Biochemist: How does a small helical protein grip a surface that mixes greasy methionine and phenylalanine side chains with charged arginines? That is the problem posed by this nuclear transport factor 2 family protein from Actinomycetota.

The target sequence: MAEPEIERLLARYCQRCDDGDWEAFAELFAVDARFVVMGRTSEGRAAIRAFLEGSMPPERRGKHLIAQSDVEVDASGDTAFAVTDFTFVAKVDGGYAITSAGRYHDDLRRDAGGEWRFARREIRFL

The starting binder: SDDEDYETILKMLTVQDDIAKNPELRKKYGKDMNELMRRIERLAEELEEEDDEEDKERKEYELQRLKREFFKLKKSVKEILEELKKQ

Computed backbone of the complex, before any changes:
Amino acid sequence: MAEPEIERLLARYCQRCDDGDWEAFAELFAVDARFVVMGRTSEGRAAIRAFLEGSMPPERRGKHLIAQSDVEVDASGDTAFAVTDFTFVAKVDGGYAITSAGRYHDDLRRDAGGEWRFARREIRFL
Amino acid sequence: SDDEDYETILKMLTVQDDIAKNPELRKKYGKDMNELMRRIERLAEELEEEDDEEDKERKEYELQRLKREFFKLKKSVKEILEELKKQ
Repeated sequence: MAEPEIERLLARYCQRCDDGDWEAFAELFAVDARFVVMGRTSEGRAAIRAFLEGSMPPERRGKHLIAQSDVEVDASGDTAFAVTDFTFVAKVDGGYAITSAGRYHDDLRRDAGGEWRFARREIRFL
Repeated sequence: SDDEDYETILKMLTVQDDIAKNPELRKKYGKDMNELMRRIERLAEELEEEDDEEDKERKEYELQRLKREFFKLKKSVKEILEELKKQ
């Protein structure tokens, strides 16, 4: 069953990014994955890690929170599409603030070992 | 260039974060910043699919105009943040 494994992948993206666990974060992506934000494409694990790491220095730490994903697994069982709403919460003086919100558009692929990975993630801001 | 686009996007994300974290900046610039990011995002997507050279030139000109608007906004936000630190 693909959907629980896909939900785990989506959650791990948030947690590994938030924790700055960049080696484990990069493993969530296929080796040829693409990451699209503001019209710019990062290709491959190294470029995707470099962009996310550069966008999330320690002083901008927070939590990526996702809603339940709308997942459609293809008839093959080896590819899927997911649409997920997100918010980012940061610490501020005296509390927390939502600093961004948007939608992830994901193409997902199951590798030969049975592991689900991002083939493509596009961020669209609210 | 690709390196220039990378750095501009990182700056936009940083300024968005700065605005959202400060109630005064959020009230004054939040709507404009979010709209500017959406317009830049959409125009960049259109440029990747555009085959007509006149439309490419027009859209590229508009994209650069929007980026200049961003840098003006960034300057205003930084000035206010620096003033707040003096208090």

Structural biologist: The binder lays its first two helices across the site. All structures here are models, so every effect on binding is a prediction.

Biochemist: The first step mutates the binder with p.Leu13Tyr and p.Thr14Asp. Leu13 packs on target Phe125, and its backbone and Thr14 hydrogen-bond to target Arg60. What happens?

Structural biologist: Predicted binding is reduced. Tyr13 adds target Phe51 and Ser55, and Asp14 pairs with Arg60, but binder Asp17 loses that arginine and target Thr99, while binder Asp2 loses target Arg40. The new contacts may simply displace old ones.

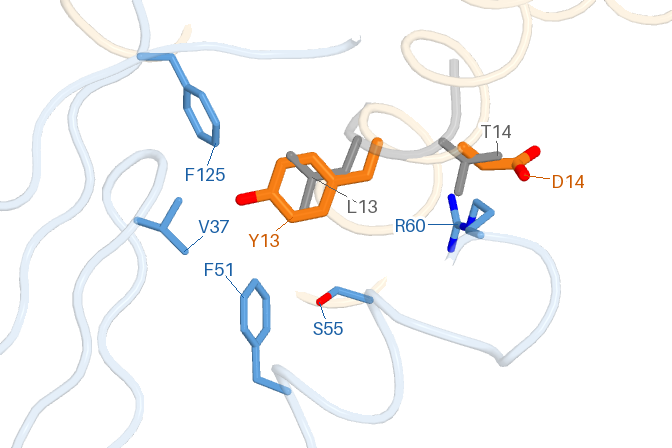
p.Leu13Tyr and p.Thr14Asp near target Phe51, Arg60 and Phe125, with old side chains gray, new ones orange and target residues blue. Each close-up shows one of several predicted models, with close polar atoms joined by dashes; the description keeps to bonds found in a majority of the models.

Biochemist: What about p.Asp2Glu, p.Ala20Gly and p.Lys21Trp? Asp2 forms a salt bridge with target Arg40, Ala20 touches target Thr99, and Lys21 lies against Thr99 and Val92.

Structural biologist: The set is predicted to be very harmful. No reliable binding arrangement emerges. Glycine may weaken the helix, or tryptophan may crowd its neighbors.

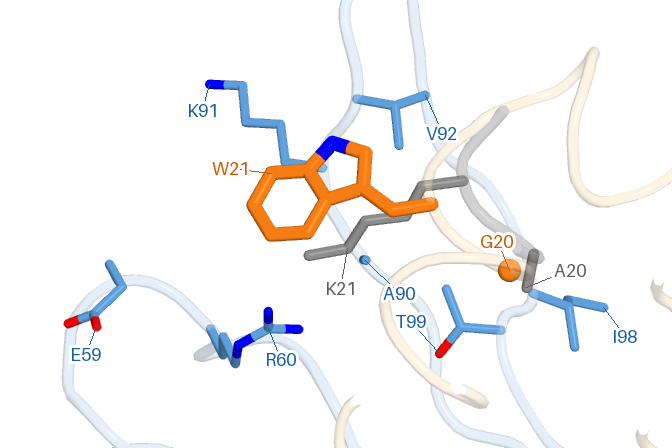
p.Lys21Trp and p.Ala20Gly near target Val92 and Thr99.

Biochemist: And p.Asp2Gln with p.Leu13Ser, changing the partners of target Arg40 and Phe125?

Structural biologist: Predicted binding is sharply reduced. Gln2 makes no lasting contact, and Ser13 hydrogen-bonds to target Arg60 but leaves Phe125, as does binder Met37. Uncovering that ring is a plausible cost.

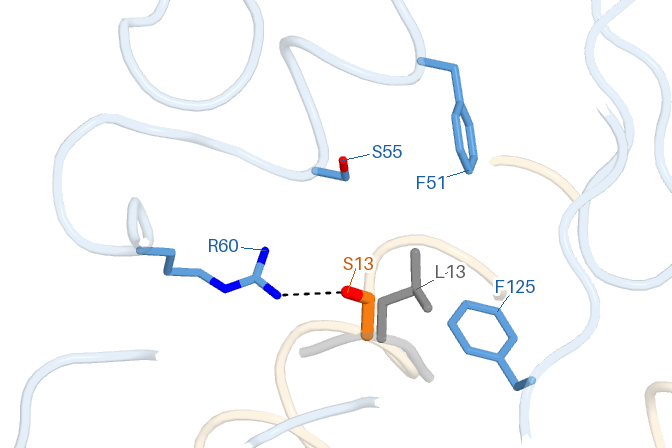
p.Leu13Ser near target Arg60 and Phe125.

Biochemist: Next come p.Met12Glu, p.Asp17Gln and p.Glu41Leu. Met12 and Glu41 touch target Met38, Glu41 also meets target Arg124, and Asp17 bonds to target Arg60 and Thr99.

Structural biologist: These are predicted to be very harmful together, and the binder's placement becomes uncertain. A charge beside greasy Met38 could be costly, though any of the three may be responsible.

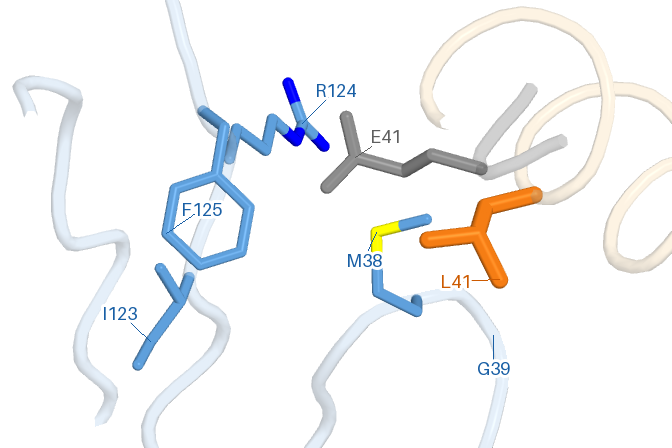
p.Glu41Leu near target Met38 and Arg124, overlaid on the earlier pose.

Biochemist: Take p.Tyr6Leu, p.Leu10Lys and p.Glu45Ile. Tyr6 contacts target Arg40, Phe51 and the Ala50 backbone; Leu10 covers target Phe51, Gly54 and Ser55; Glu45 sits near target Glu122.

Structural biologist: Predicted binding is improved, making this the running best. Leu6 and Lys10 preserve the packing, Ile45 grazes the target, and binder Asp5 takes over Arg40 from Asp2. Removing repulsion from Glu122 may help, but no mutation is isolated.

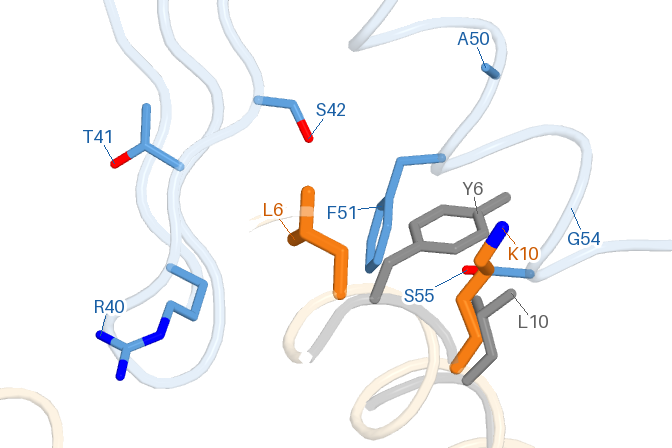
p.Tyr6Leu and p.Leu10Lys near target Arg40, Phe51 and Gly54.

Biochemist: From there, p.Asp5Ala and p.Ala20Phe? Asp5 pairs with target Arg40, and Ala20 rests on target Thr99.

Structural biologist: The pair is predicted to be harmless, with no gain, so it is left behind. Both still touch their partners. Arg40 loses its salt bridges to binder Asp5 and Glu48, perhaps offset by binder Met37 regaining target Phe125.

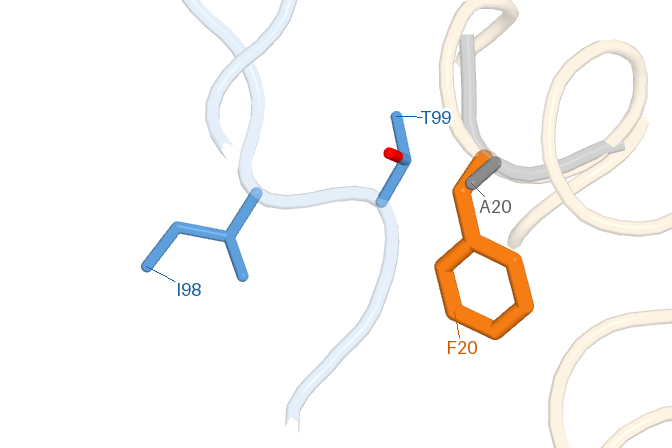
p.Ala20Phe beside target Ile98 and Thr99.

Biochemist: How do p.Asp2Ser and p.Glu41Ile fare? Asp2 now only brushes target Arg40, while Glu41 packs against target Met38.

Structural biologist: Predicted binding is greatly reduced, with no dependable docking. Since Asp2 contributes little contact, suspicion falls on the branched, nonpolar side chain at 41.

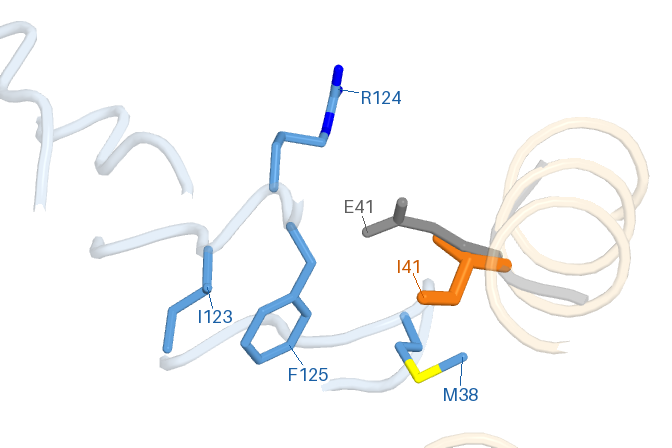
p.Glu41Ile near target Met38 and Phe125, overlaid on the earlier pose.

Biochemist: Consider p.Asp17Trp and p.Ala44Ser. Asp17 hydrogen-bonds to target Thr99; Ala44 skims target Met38, Gly39 and Arg40.

Structural biologist: Predicted binding is essentially unchanged, and the running best stands. Ser44 stays marginal, while Trp17 lies against target Arg60 and Thr99, perhaps substituting packing for the hydrogen bond.

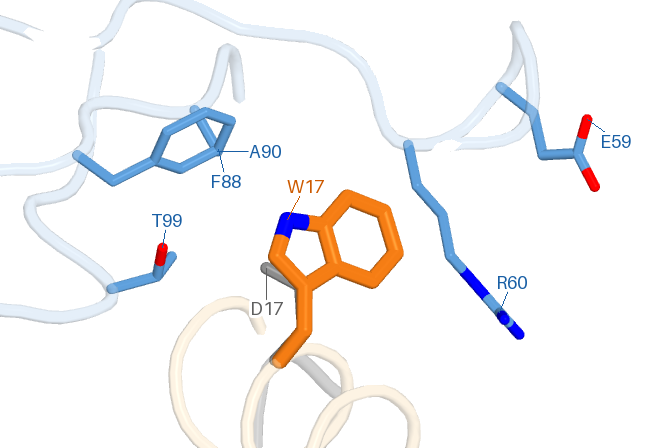
p.Asp17Trp near target Arg60 and Thr99.

Biochemist: What of p.Asp5Glu, p.Asp17Asn and p.Glu41Asp, where the old residues meet target Arg40, Thr99 and Met38, respectively?

Structural biologist: Conservative as they look, they are predicted to be very harmful. Each keeps its partner, but Arg40 loses its bridges to binder positions 5 and 48. It lost those earlier without penalty, so the shorter reach at 41 or the amide at 17 may matter more.

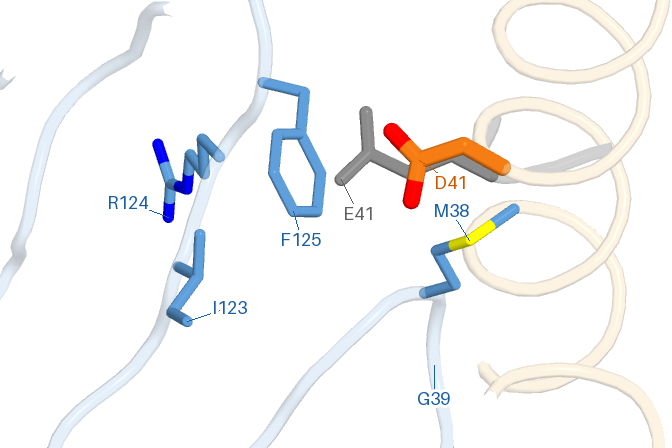
p.Glu41Asp near target Met38, Arg124 and Phe125.

Biochemist: Then p.Lys21Leu and p.Met37Asn? Lys21 spans target Val92 and Thr99, and Met37 touches target Met38.

Structural biologist: Predicted binding is much reduced. Leu21 retains only Thr99. Asn37 still meets Met38, but binder Ile40 loses it, and binder Asp17 and Glu48 lose polar contacts. Shorter side chains may support both patches poorly.

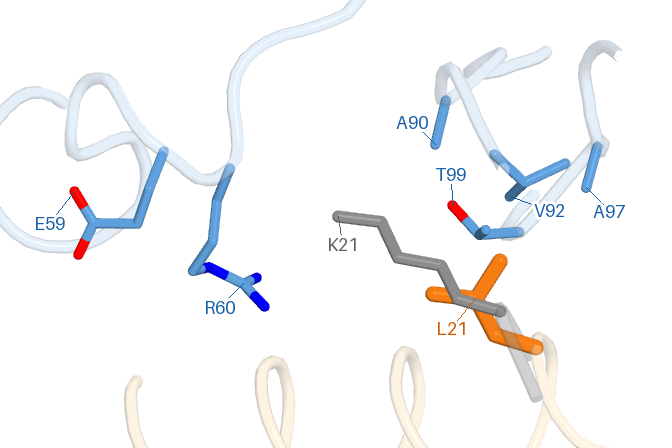
p.Lys21Leu near target Val92 and Thr99.

Biochemist: Now p.Leu6Gln and p.Ala44Met. Leu6 lies on target Arg40 and Phe51, and Ala44 has only glancing contacts.

Structural biologist: This step is predicted to be harmless but no better, and is not kept. Gln6 retains Phe51 and hydrogen-bonds to target Ser42 and the Thr41 backbone; Met44 engages Arg40. The new bonds may only repay the cost of shedding water.

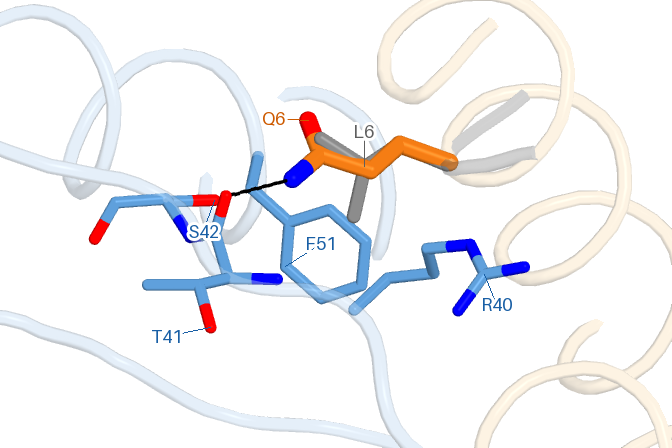
p.Leu6Gln near target Thr41, Ser42 and Phe51.

Biochemist: And p.Thr14Ala with p.Ala44Gly? Thr14 packs against and hydrogen-bonds to target Arg60; Ala44 skims the target around Gly39.

Structural biologist: They are predicted to be helpful and enter the running best. Ala14 holds Arg60 through its backbone, and Gly44 remains peripheral. Binder Glu41 gains target Arg124 and Phe125, including a hydrogen bond to the latter's backbone. Trimming may let the helices settle closer.

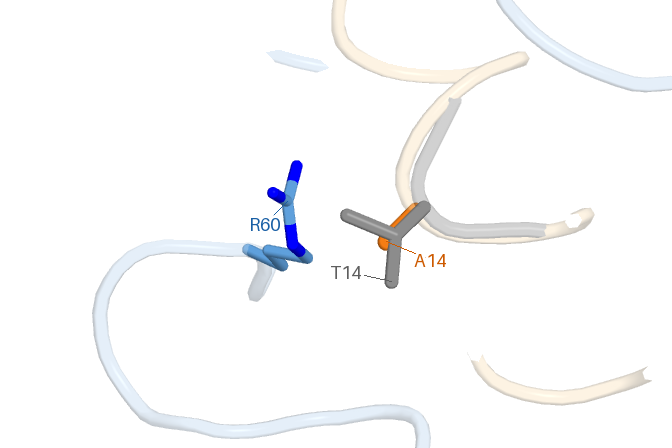
p.Thr14Ala beside target Arg60.

Biochemist: What about p.Ala14Ser, at that contact with target Arg60, plus p.Asp51Glu, in a loop with no stable target contact?

Structural biologist: Predicted binding is about unchanged, so neither is retained. Glu51 stays uninvolved and Ser14 hardly reaches Arg60. Binder Asp18 loses its bridge to that arginine, but binder Lys21 also stops crowding its positive charge, which may compensate.

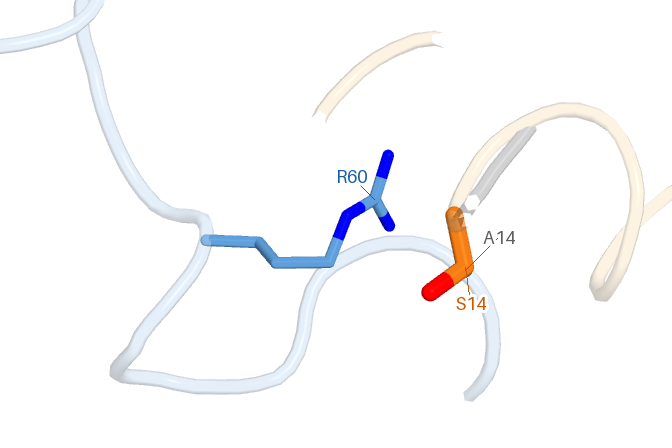
p.Ala14Ser beside target Arg60.

Biochemist: Next, p.Ala20Ile and p.Ile45Leu. Ala20 touches target Thr99, and Ile45 now rests on target Arg124.

Structural biologist: The combination is predicted to be harmful. Ile20 keeps Thr99, while Leu45 trades Arg124 for target Gly39. That shift may cost packing, or isoleucine may suit the helix less well at 20.

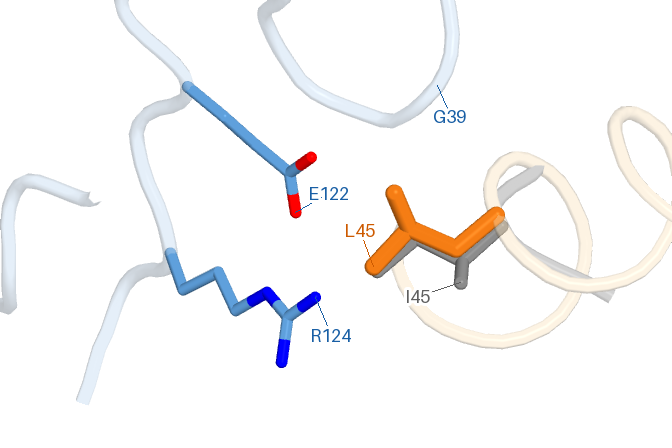
p.Ile45Leu near target Gly39, Glu122 and Arg124.

Biochemist: How about p.Met12Leu and p.Glu41Gln? Both old residues touch target Met38, and Glu41 also holds target Arg124 and Phe125.

Structural biologist: Predicted binding is improved, and both join the running best. The contacts stay the same, so they do not explain it. Glutamine may offer glutamate's reach without burying a charge, though Leu12 could equally be responsible.

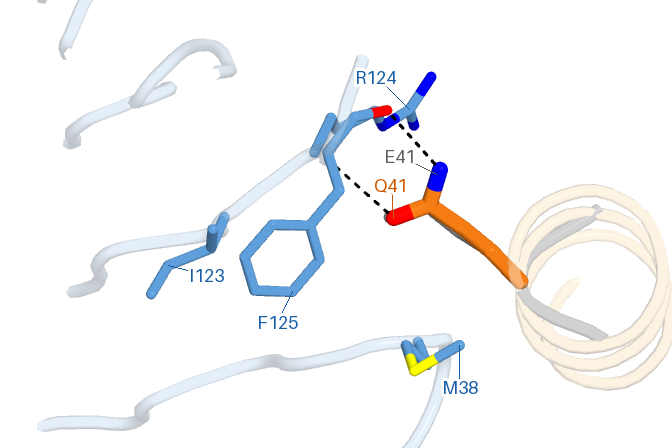
p.Glu41Gln near target Met38, Arg124 and Phe125.

Biochemist: And p.Asn34Arg with p.Met37Phe? Asn34 has no consistent partner, while Met37 meets target Met38.

Structural biologist: They are predicted to be harmless, without benefit, and are not adopted. Arg34 finds no partner either. Phe37 keeps Met38 and adds target Phe125, suggesting room for a larger hydrophobic group.

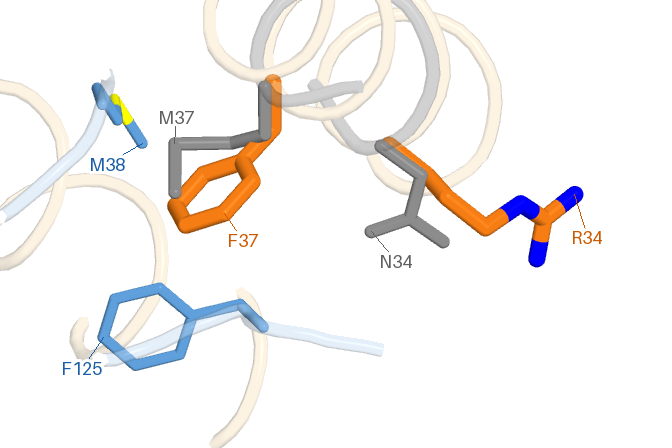
p.Met37Phe and p.Asn34Arg, with target Met38 and Phe125.

Biochemist: What of p.Gln64Glu and p.Ile80Thr, third-helix positions without lasting target contacts?

Structural biologist: Predicted binding is effectively unchanged, and the running best stays. Both remain off the interface, which probably explains it, although binder Gln16 gains a hydrogen bond to the backbone of target Thr99.

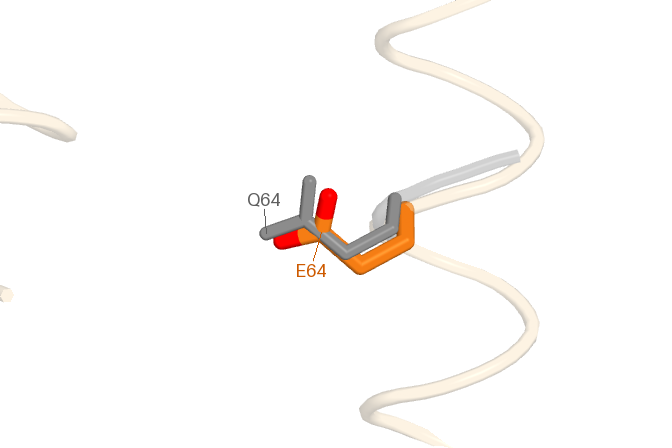
p.Gln64Glu, with no target residue near enough to draw.

Biochemist: Which design comes out best overall?

Structural biologist: The one carrying p.Tyr6Leu, p.Leu10Lys, p.Met12Leu, p.Thr14Ala, p.Glu41Gln, p.Ala44Gly and p.Glu45Ile. Its predicted binding is greatly improved over the start, and its interface is confidently modeled.

Its sequence: SDDEDLETIKKLLAVQDDIAKNPELRKKYGKDMNELMRRIQRLGIELEEEDDEEDKERKEYELQRLKREFFKLKKSVKEILEELKKQ

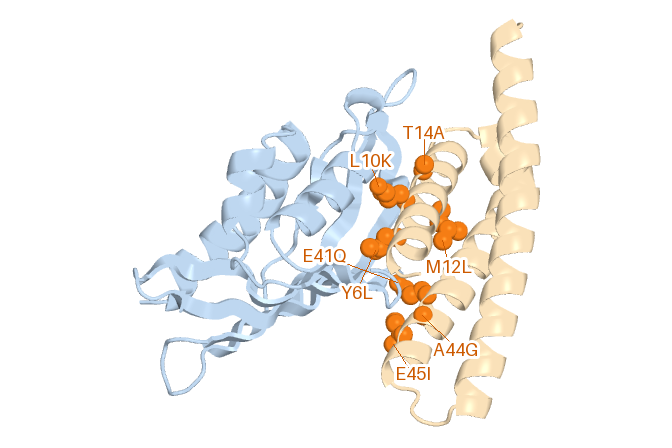
The final complex, with target pale blue, binder pale orange and side chains differing from the start as orange spheres.

Biochemist: So what does this target want from a binder?

Structural biologist: The predictions favor a hydrophobic center: binder Ile9, Leu12, Met37 and Ile40 around target Met38, Leu13 on target Phe125, and Leu6, Ile9 and the stem of Lys10 on target Phe51. They favor a long polar side chain at binder position 41 to reach the Phe125 backbone, small residues at 14 and 44, isoleucine at 45 against target Arg124, and lysine at 21 across target Val92 and Thr99. Binder Asp5 pairs with target Arg40, and Asp17 and Asp18 with target Arg60, though some of these bridges appear dispensable.

They disfavor designs with short or nonpolar residues at 41, serine or tyrosine at 13, acid at 12 or 14, asparagine at 37, an amide at 17, or leucine or tryptophan at 21. Because the mutations come in groups, each single-position preference remains an inference.